User: What surface does this minibinder cover on its target, an SMP-30/gluconolactonase/LRE family protein from the Terrabacteria group?

Target: MKANLLASDLGFPEGPVVMLDGRIVFCDGNVGELLAYESGKVGTFARMGGSPWGAVLGTDGAVYVTQGGNVPGSGDTSAISGIQRVTRDGKVELLRSEVAGHKLYGPNDLAFGPDGRLYFTDSGSEGDYRFDVRSPGRLFVIDGHGGGEMLFELPNVYPNGIAFDAQRRLYWTESMAHRVSRLEGGKPATFSQLSDGHVPDGMAFAADGRLFVCTTISGGVTVLSPVGEVLEEIDLGQHATNCIFDESTLYVTATHTADIEASERTGTLWRVDTDATGLDLIPGRL

Starting binder: MIKELIKEVKNKADELDEEDFAEIHKKIEELLKKQGKTAFFFDKFLFYVYELYKYERKKQLKEKAQ

A model of the two together, with the target as the first chain:
Amino acid sequence: MKANLLASDLGFPEGPVVMLDGRIVFCDGNVGELLAYESGKVGTFARMGGSPWGAVLGTDGAVYVTQGGNVPGSGDTSAISGIQRVTRDGKVELLRSEVAGHKLYGPNDLAFGPDGRLYFTDSGSEGDYRFDVRSPGRLFVIDGHGGGEMLFELPNVYPNGIAFDAQRRLYWTESMAHRVSRLEGGKPATFSQLSDGHVPDGMAFAADGRLFVCTTISGGVTVLSPVGEVLEEIDLGQHATNCIFDESTLYVTATHTADIEASERTGTLWRVDTDATGLDLIPGRL
Amino acid sequence: MIKELIKEVKNKADELDEEDFAEIHKKIEELLKKQGKTAFFFDKFLFYVYELYKYERKKQLKEKAQ
């Protein structure tokens, strides 16, 4: 499978969503916006500030967003770390900034689950975050009525992408452990251990049980079998951040962080025409 | 400049032990704070710099050993 460039000169694209009108909406964490791609053009869908990282379409037509927020301690409250809801007209509201007494630091990616609740990863930390010190990863779930819970706390593994398979099992990527994990019998288990340089970010299931995992440092999409074995590597020449299926087309957000030059305009959007069909996402709303 | 620090990490990872890298990493963090970068850019960017260092150092040391 080969990737084809759709757009360039983006900030830091993430969390793509297929809208009912056929547009691809995605986060740009560098500019604090949702952007929309349609027919070779990119425009602003919504302005929410902060660092939006992930997005999912709700059955209410709204986009639910994991907002990483502003720099801790800056005094800027224009974008608080949490879960946002963005209407079709681009109106932004903060739904949650805490869950069951736990402050949210860096909500990263999200998915609706089979119980109608919204599941998400939190890869952030309080204050000066150091990857060489203890900073537990966390998974949360919330409802639309102010309820929710922390599902579990993980070691310093930077939980990132999150998805459900066709059997409604919960998966997440652990970027610092270079692996994809799955919930088995109420406990985290390794689904796939990736090779050196494969730093997993977002991911998407195909209906046939293949899992398409965006990898950053190695730069591409790793295709896993239903049992977690590597089937194929789709080379982008860039760090793939997240992806979503629209039927047989995989849309991939990426950045040029292979050079890691801190450029705000190295982001790209790609399409891959696959031999697969995307797994239908579990519908939900808050 | 953050760009020059990233180039140093990428190109000279085999010459940077963990203490050397920690100093560069801290300097990048301080520069990001002065620029008022968002939480996403601050946290995720520092994460990528660390992963880049680990990957490049392993690769470059392996190449020197050949």

Expert: It covers a patch of strands and loops, mainly with its third helix. There the target offers aromatic Phe12 and Trp53, acidic Glu14 and Asp201, and nonpolar Met176, Val199 and Ile217. All structures and outcomes here are computed predictions, with no binding measured.

User: Tell me whether the binder mutant with Glu29Arg, Thr38Ser, Leu52Arg and Lys58Tyr gains or loses affinity.

Expert: It loses predicted affinity, so the start remains the working design. Beforehand, binder Thr38 hydrogen-bonds to target Ser51, and binder Lys58 forms a salt bridge with target Asp196. The mutant cannot be placed reliably, leaving the cause unclear.

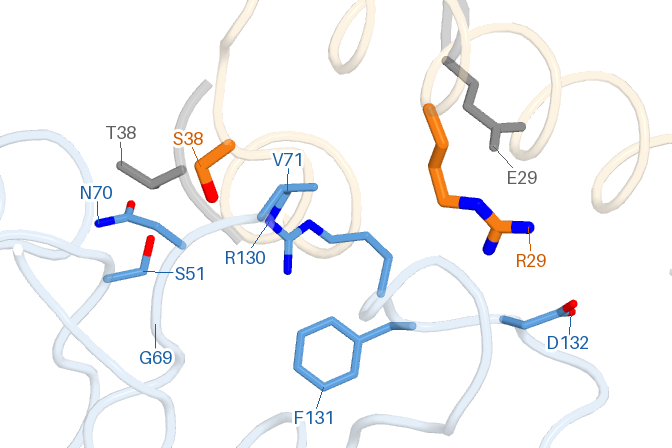
Glu29Arg and Thr38Ser near target Ser51 and Arg130, with old side chains gray, new ones orange and target residues blue. In every panel, a dashed line is a polar contact in that particular model; some don't hold up in repeat predictions, and the text doesn't count them.

User: With Tyr48Met, is binding tightened or loosened?

Expert: Greatly tightened, the prediction says, and this becomes the working design. In the third helix, tyrosine contacts target Phe12, Thr216 and Thr257 and hydrogen-bonds to Asp201. Methionine keeps only Phe12, while the binder's second helix gains contact with target Phe131. A slimmer, flexible side chain may let the binder settle better.

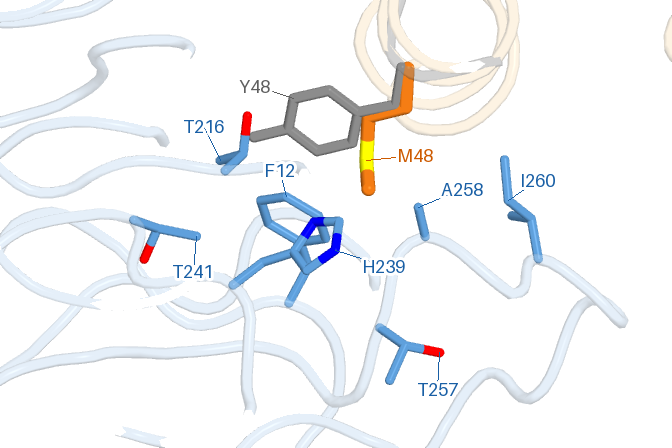
Tyr48Met beside target Phe12, Thr216 and Thr257.

User: Would you expect Ile6Val, Phe42Ile, Phe45Ile and Phe47Leu to loosen the binder's hold?

Expert: No, the modelled hold tightens, and all four carry forward. The binder shifts: Val6 and Ile45 trade target Ile260 for Ala258 and Phe12, respectively, and position 42 leaves the target loop around Val71. Binder Leu47 keeps target Tyr158 and Met176 and adds Phe131. Smaller side chains may permit a better fit, but no edit is isolated.

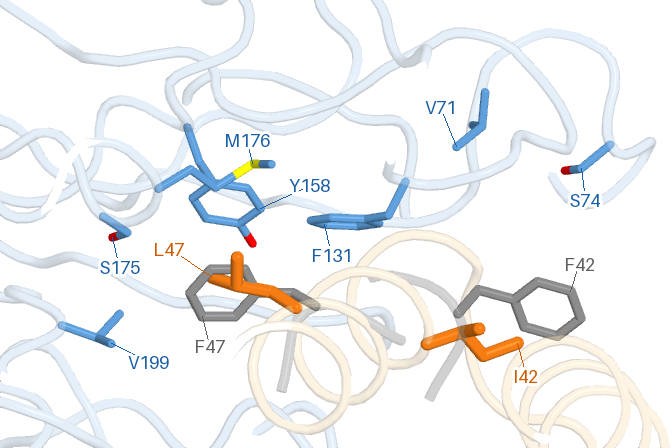
Phe47Leu and Phe42Ile with target Val71, Tyr158 and Met176.

User: Do Glu29Tyr, Leu32Phe and Glu51Leu weaken or strengthen binding?

Expert: They weaken predicted binding and are dropped. Binder Tyr29 and Phe32 gain contacts with target Tyr129 and Glu261, respectively, but Leu51 cannot keep glutamate's hydrogen bond to target His178. That loss may outweigh the added packing.

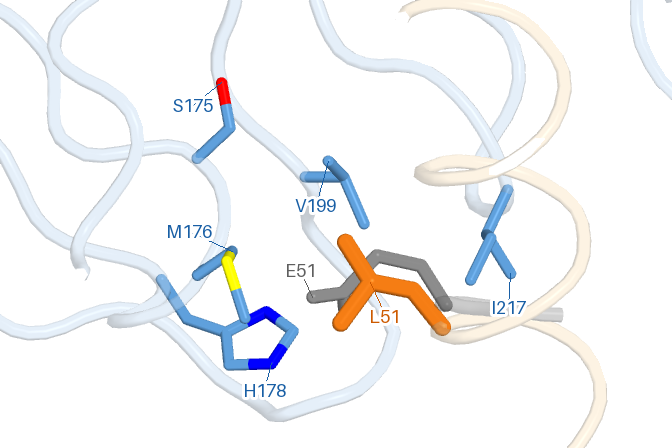
Glu51Leu near target His178, Val199 and Ile217.

User: Does Phe41Asn reduce affinity?

Expert: Yes, computed affinity falls sharply, so phenylalanine stays. From the third helix, its ring lies against target Phe12, Gly29, Asn30 and Trp53. Asparagine reaches only Asn30, where a new hydrogen bond apparently cannot replace the aromatic packing.

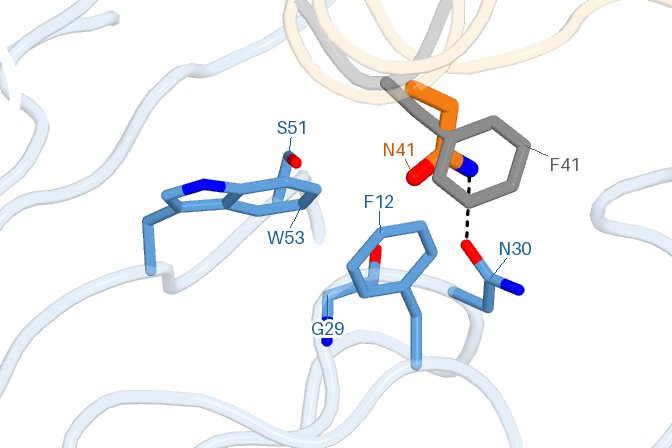
Phe41Asn among target Phe12, Asn30 and Trp53.

User: Ala22Asp, Lys37Tyr and Asp43Leu would impair recognition of the target. True?

Expert: True, predicted recognition suffers badly, and none is kept. Binder Asp22 gains a salt bridge to target Arg130, but Tyr37 loses the hydrogen bond to target Asn30. Binder Leu43 merely rests against target Tyr158, whereas aspartate hydrogen-bonds to it and pairs with Arg134. Those lost polar links plausibly contribute.

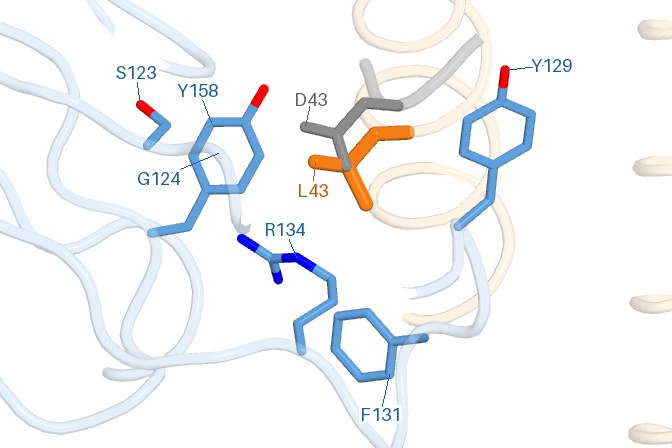
Asp43Leu beside target Arg134 and Tyr158.

User: Tell me whether the Met48Tyr mutant gains or loses affinity.

Expert: It loses predicted affinity, so methionine remains. In the working design, methionine nestles among target Phe12, Thr216, His239 and Thr257, while the restored tyrosine only grazes Ile217. This again suggests that the site suits a flexible chain better than a rigid ring.

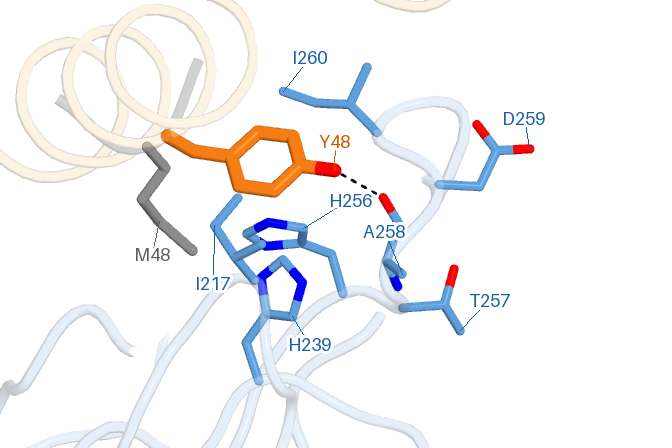
Met48Tyr with target Ile217, His239 and Thr257.

User: With Gln35Lys, is binding tightened or loosened?

Expert: Seemingly neither, as modelled, and glutamine stays. At the end of the second helix, a hydrogen bond to the backbone of target Ala262 gives way to contact with Glu261, perhaps an even trade.

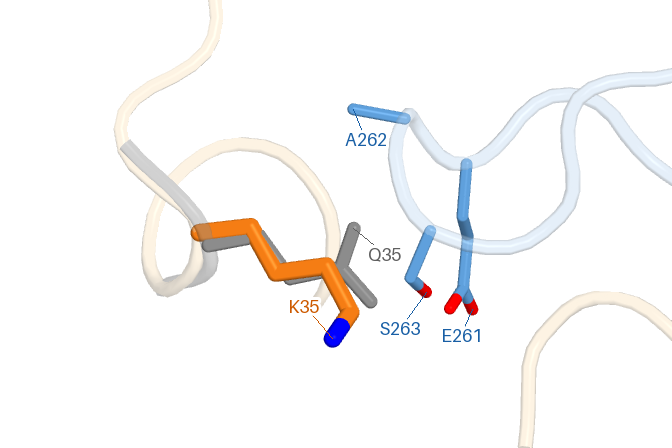
Gln35Lys near target Glu261 and Ala262.

User: Would you expect Glu29Arg, Phe40Ser and Ile45Phe to loosen the hold?

Expert: No, the predicted hold tightens, and all three join the working design. Binder Glu29 sits near target Asp128, a like charge; arginine instead pairs with target Glu126 and hydrogen-bonds to the backbone of Gly127 and Tyr129. Binder Ser40 exchanges broad ring packing for hydrogen bonds to target Trp53 and, backbone to backbone, Gly69. Position 45 moves from target Phe12 to Ile260. Better charge matching may help, though Glu29Arg also appears in an earlier losing mutant, and the credit cannot be divided.

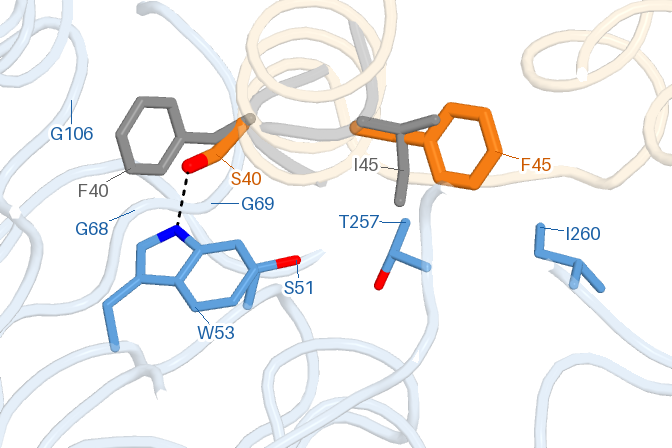
Phe40Ser and Ile45Phe with target Trp53, Gly69 and Ile260.

User: Do Ser40Leu, Lys44His and Tyr50Met weaken or strengthen binding?

Expert: They weaken modelled binding greatly and are discarded. The binder shifts, Leu40 loses serine's hydrogen bonds, and Met50 keeps tyrosine's partners. Binder Lys44 bridges target Glu14 and Asp201, whereas the shorter, mostly neutral histidine bonds to target His239. Leaving those acids unpaired is a likely cost.

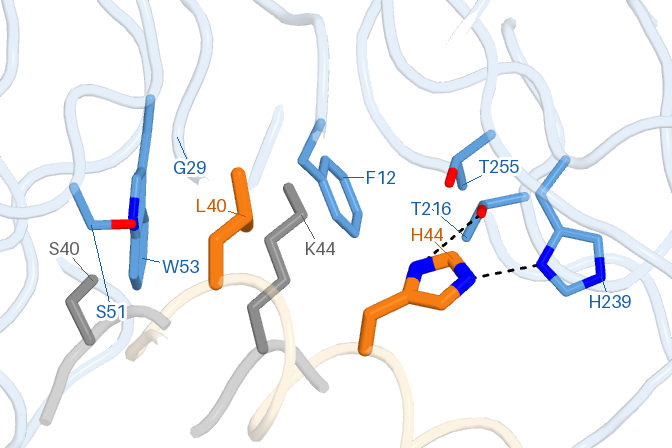
Lys44His and Ser40Leu near target Phe12, Trp53 and His239.

User: Do Phe21Ala, His25Val, Thr38His and Phe41Thr reduce affinity?

Expert: Yes, predicted affinity decreases, so the working design stands. Binder Ala21 loses target Phe131, Val25 loses the bond to target Glu126, and His38 bonds to target Gly50 instead of Ser51. Binder Thr41 swaps aromatic packing for hydrogen bonds, echoing Phe41Asn, though any of the four could contribute.

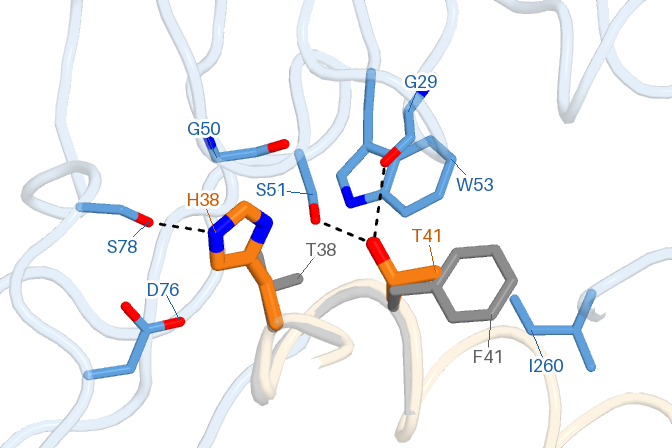
Thr38His and Phe41Thr beside target Gly50, Ser51 and Trp53.

User: Phe21Ile, Ala39Leu and Lys44Ile would impair recognition. True?

Expert: True, severely so in the prediction, and none carries forward. Beforehand, binder Phe21 touches target Phe131, and the backbone of binder Ala39 bonds to target Asn70. The mutant's placement is too uncertain to read contacts, but isoleucine cannot supply lysine's salt bridges, making position 44 a suspect again.

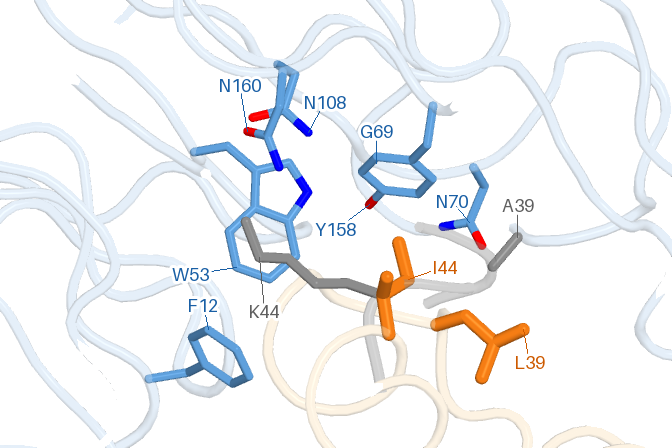
Lys44Ile and Ala39Leu laid onto the working design's pose, near target Phe12, Trp53 and Asn70.

User: Tell me whether the Tyr50Trp mutant gains or loses affinity.

Expert: Neither; computed affinity is about unchanged, and tyrosine stays. From the third helix, tyrosine touches target Phe131 and Met176. Tryptophan keeps only Phe131, so its larger ring seems to add nothing.

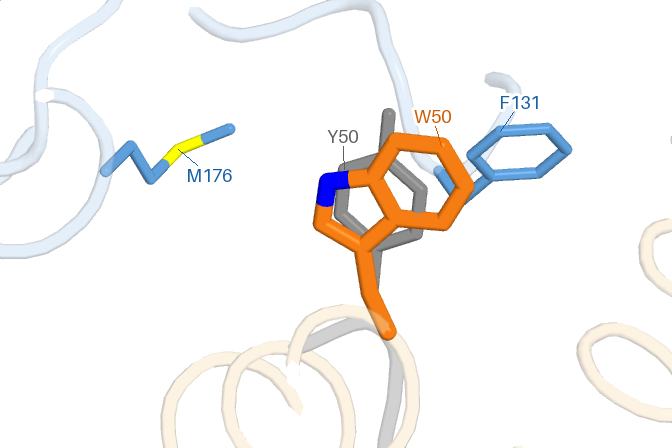
Tyr50Trp with target Phe131 and Met176.

User: With Glu51Phe, is binding tightened or loosened?

Expert: Loosened, by the look of the prediction, so glutamate remains. The ring keeps target Val199 and Ile217 and adds Ser175 and Met176, but forfeits the hydrogen bond to His178. The binder also loses packing against target Asp196. As with leucine here, a nonpolar side chain seems a poor substitute for that bond.

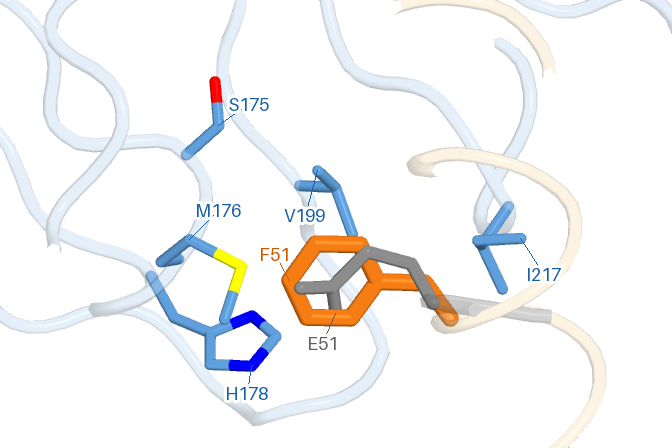
Glu51Phe among target Met176, His178 and Val199.

User: Would you expect His25Asn to loosen the hold?

Expert: No, the expected hold is much the same, and histidine stays. This second-helix position exchanges a hydrogen bond to target Glu126 for one to the backbone of Tyr129, which may compensate.

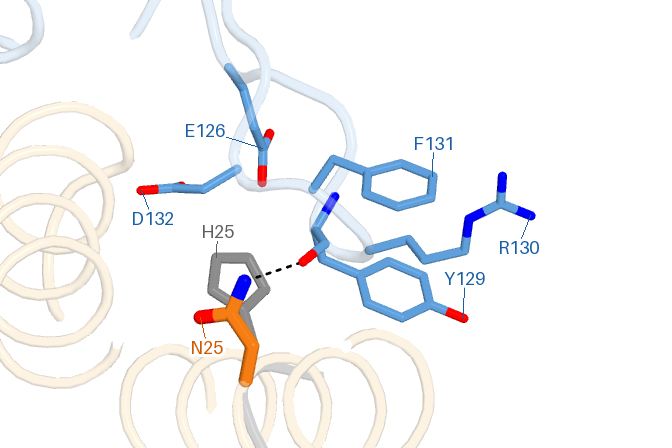
His25Asn near target Glu126 and Tyr129.

User: Does His25Lys weaken or strengthen binding?

Expert: Neither; predicted binding is roughly steady, and the edit is left out. Lysine gives up histidine's contacts with target Glu126 and Phe131 and only brushes Asp132. The contacts do not explain why this costs so little.

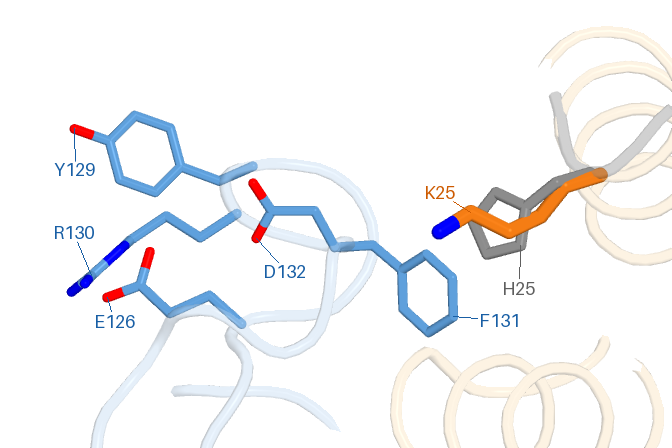
His25Lys with target Glu126, Phe131 and Asp132.

User: Which design ranks best overall?

Expert: The working design, predicted to bind far better than the start. It carries Ile6Val, Glu29Arg, Phe40Ser, Phe42Ile, Phe47Leu and Tyr48Met, with position 45 back at phenylalanine.

Final binder: MIKELVKEVKNKADELDEEDFAEIHKKIRELLKKQGKTASFIDKFLLMVYELYKYERKKQLKEKAQ

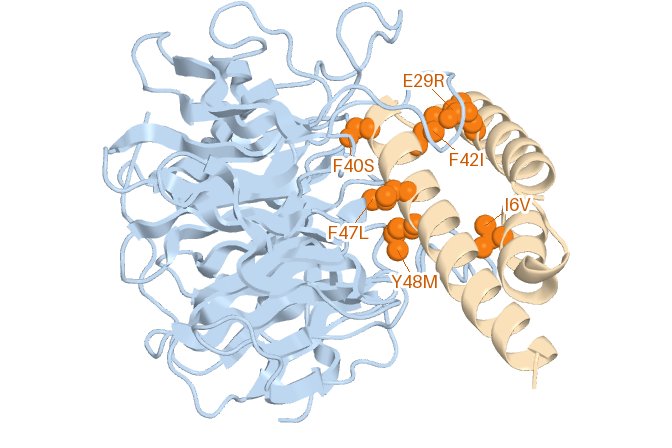
The final complex, with the target pale blue, the binder pale orange and side chains that differ from the start as orange spheres.

User: What does this target want from a binder?

Expert: The predictions favor a third helix that mixes packing with specific polar links. Single edits support an aromatic ring at binder position 41 against target Phe12 and Trp53, flexible methionine at 48, and glutamate at 51 for target His178. Combined edits suggest, less firmly, lysine at 44 for target Glu14 and Asp201, arginine at 29 beside the target's acidic loop, serine at 40 and leucine at 47. Binder positions 25, 35 and 50 tolerate the single edits tried.

The predictions argue against small polar residues at 41, tyrosine at 48, nonpolar residues at 51 and, probably, removing the charge at 43 or 44.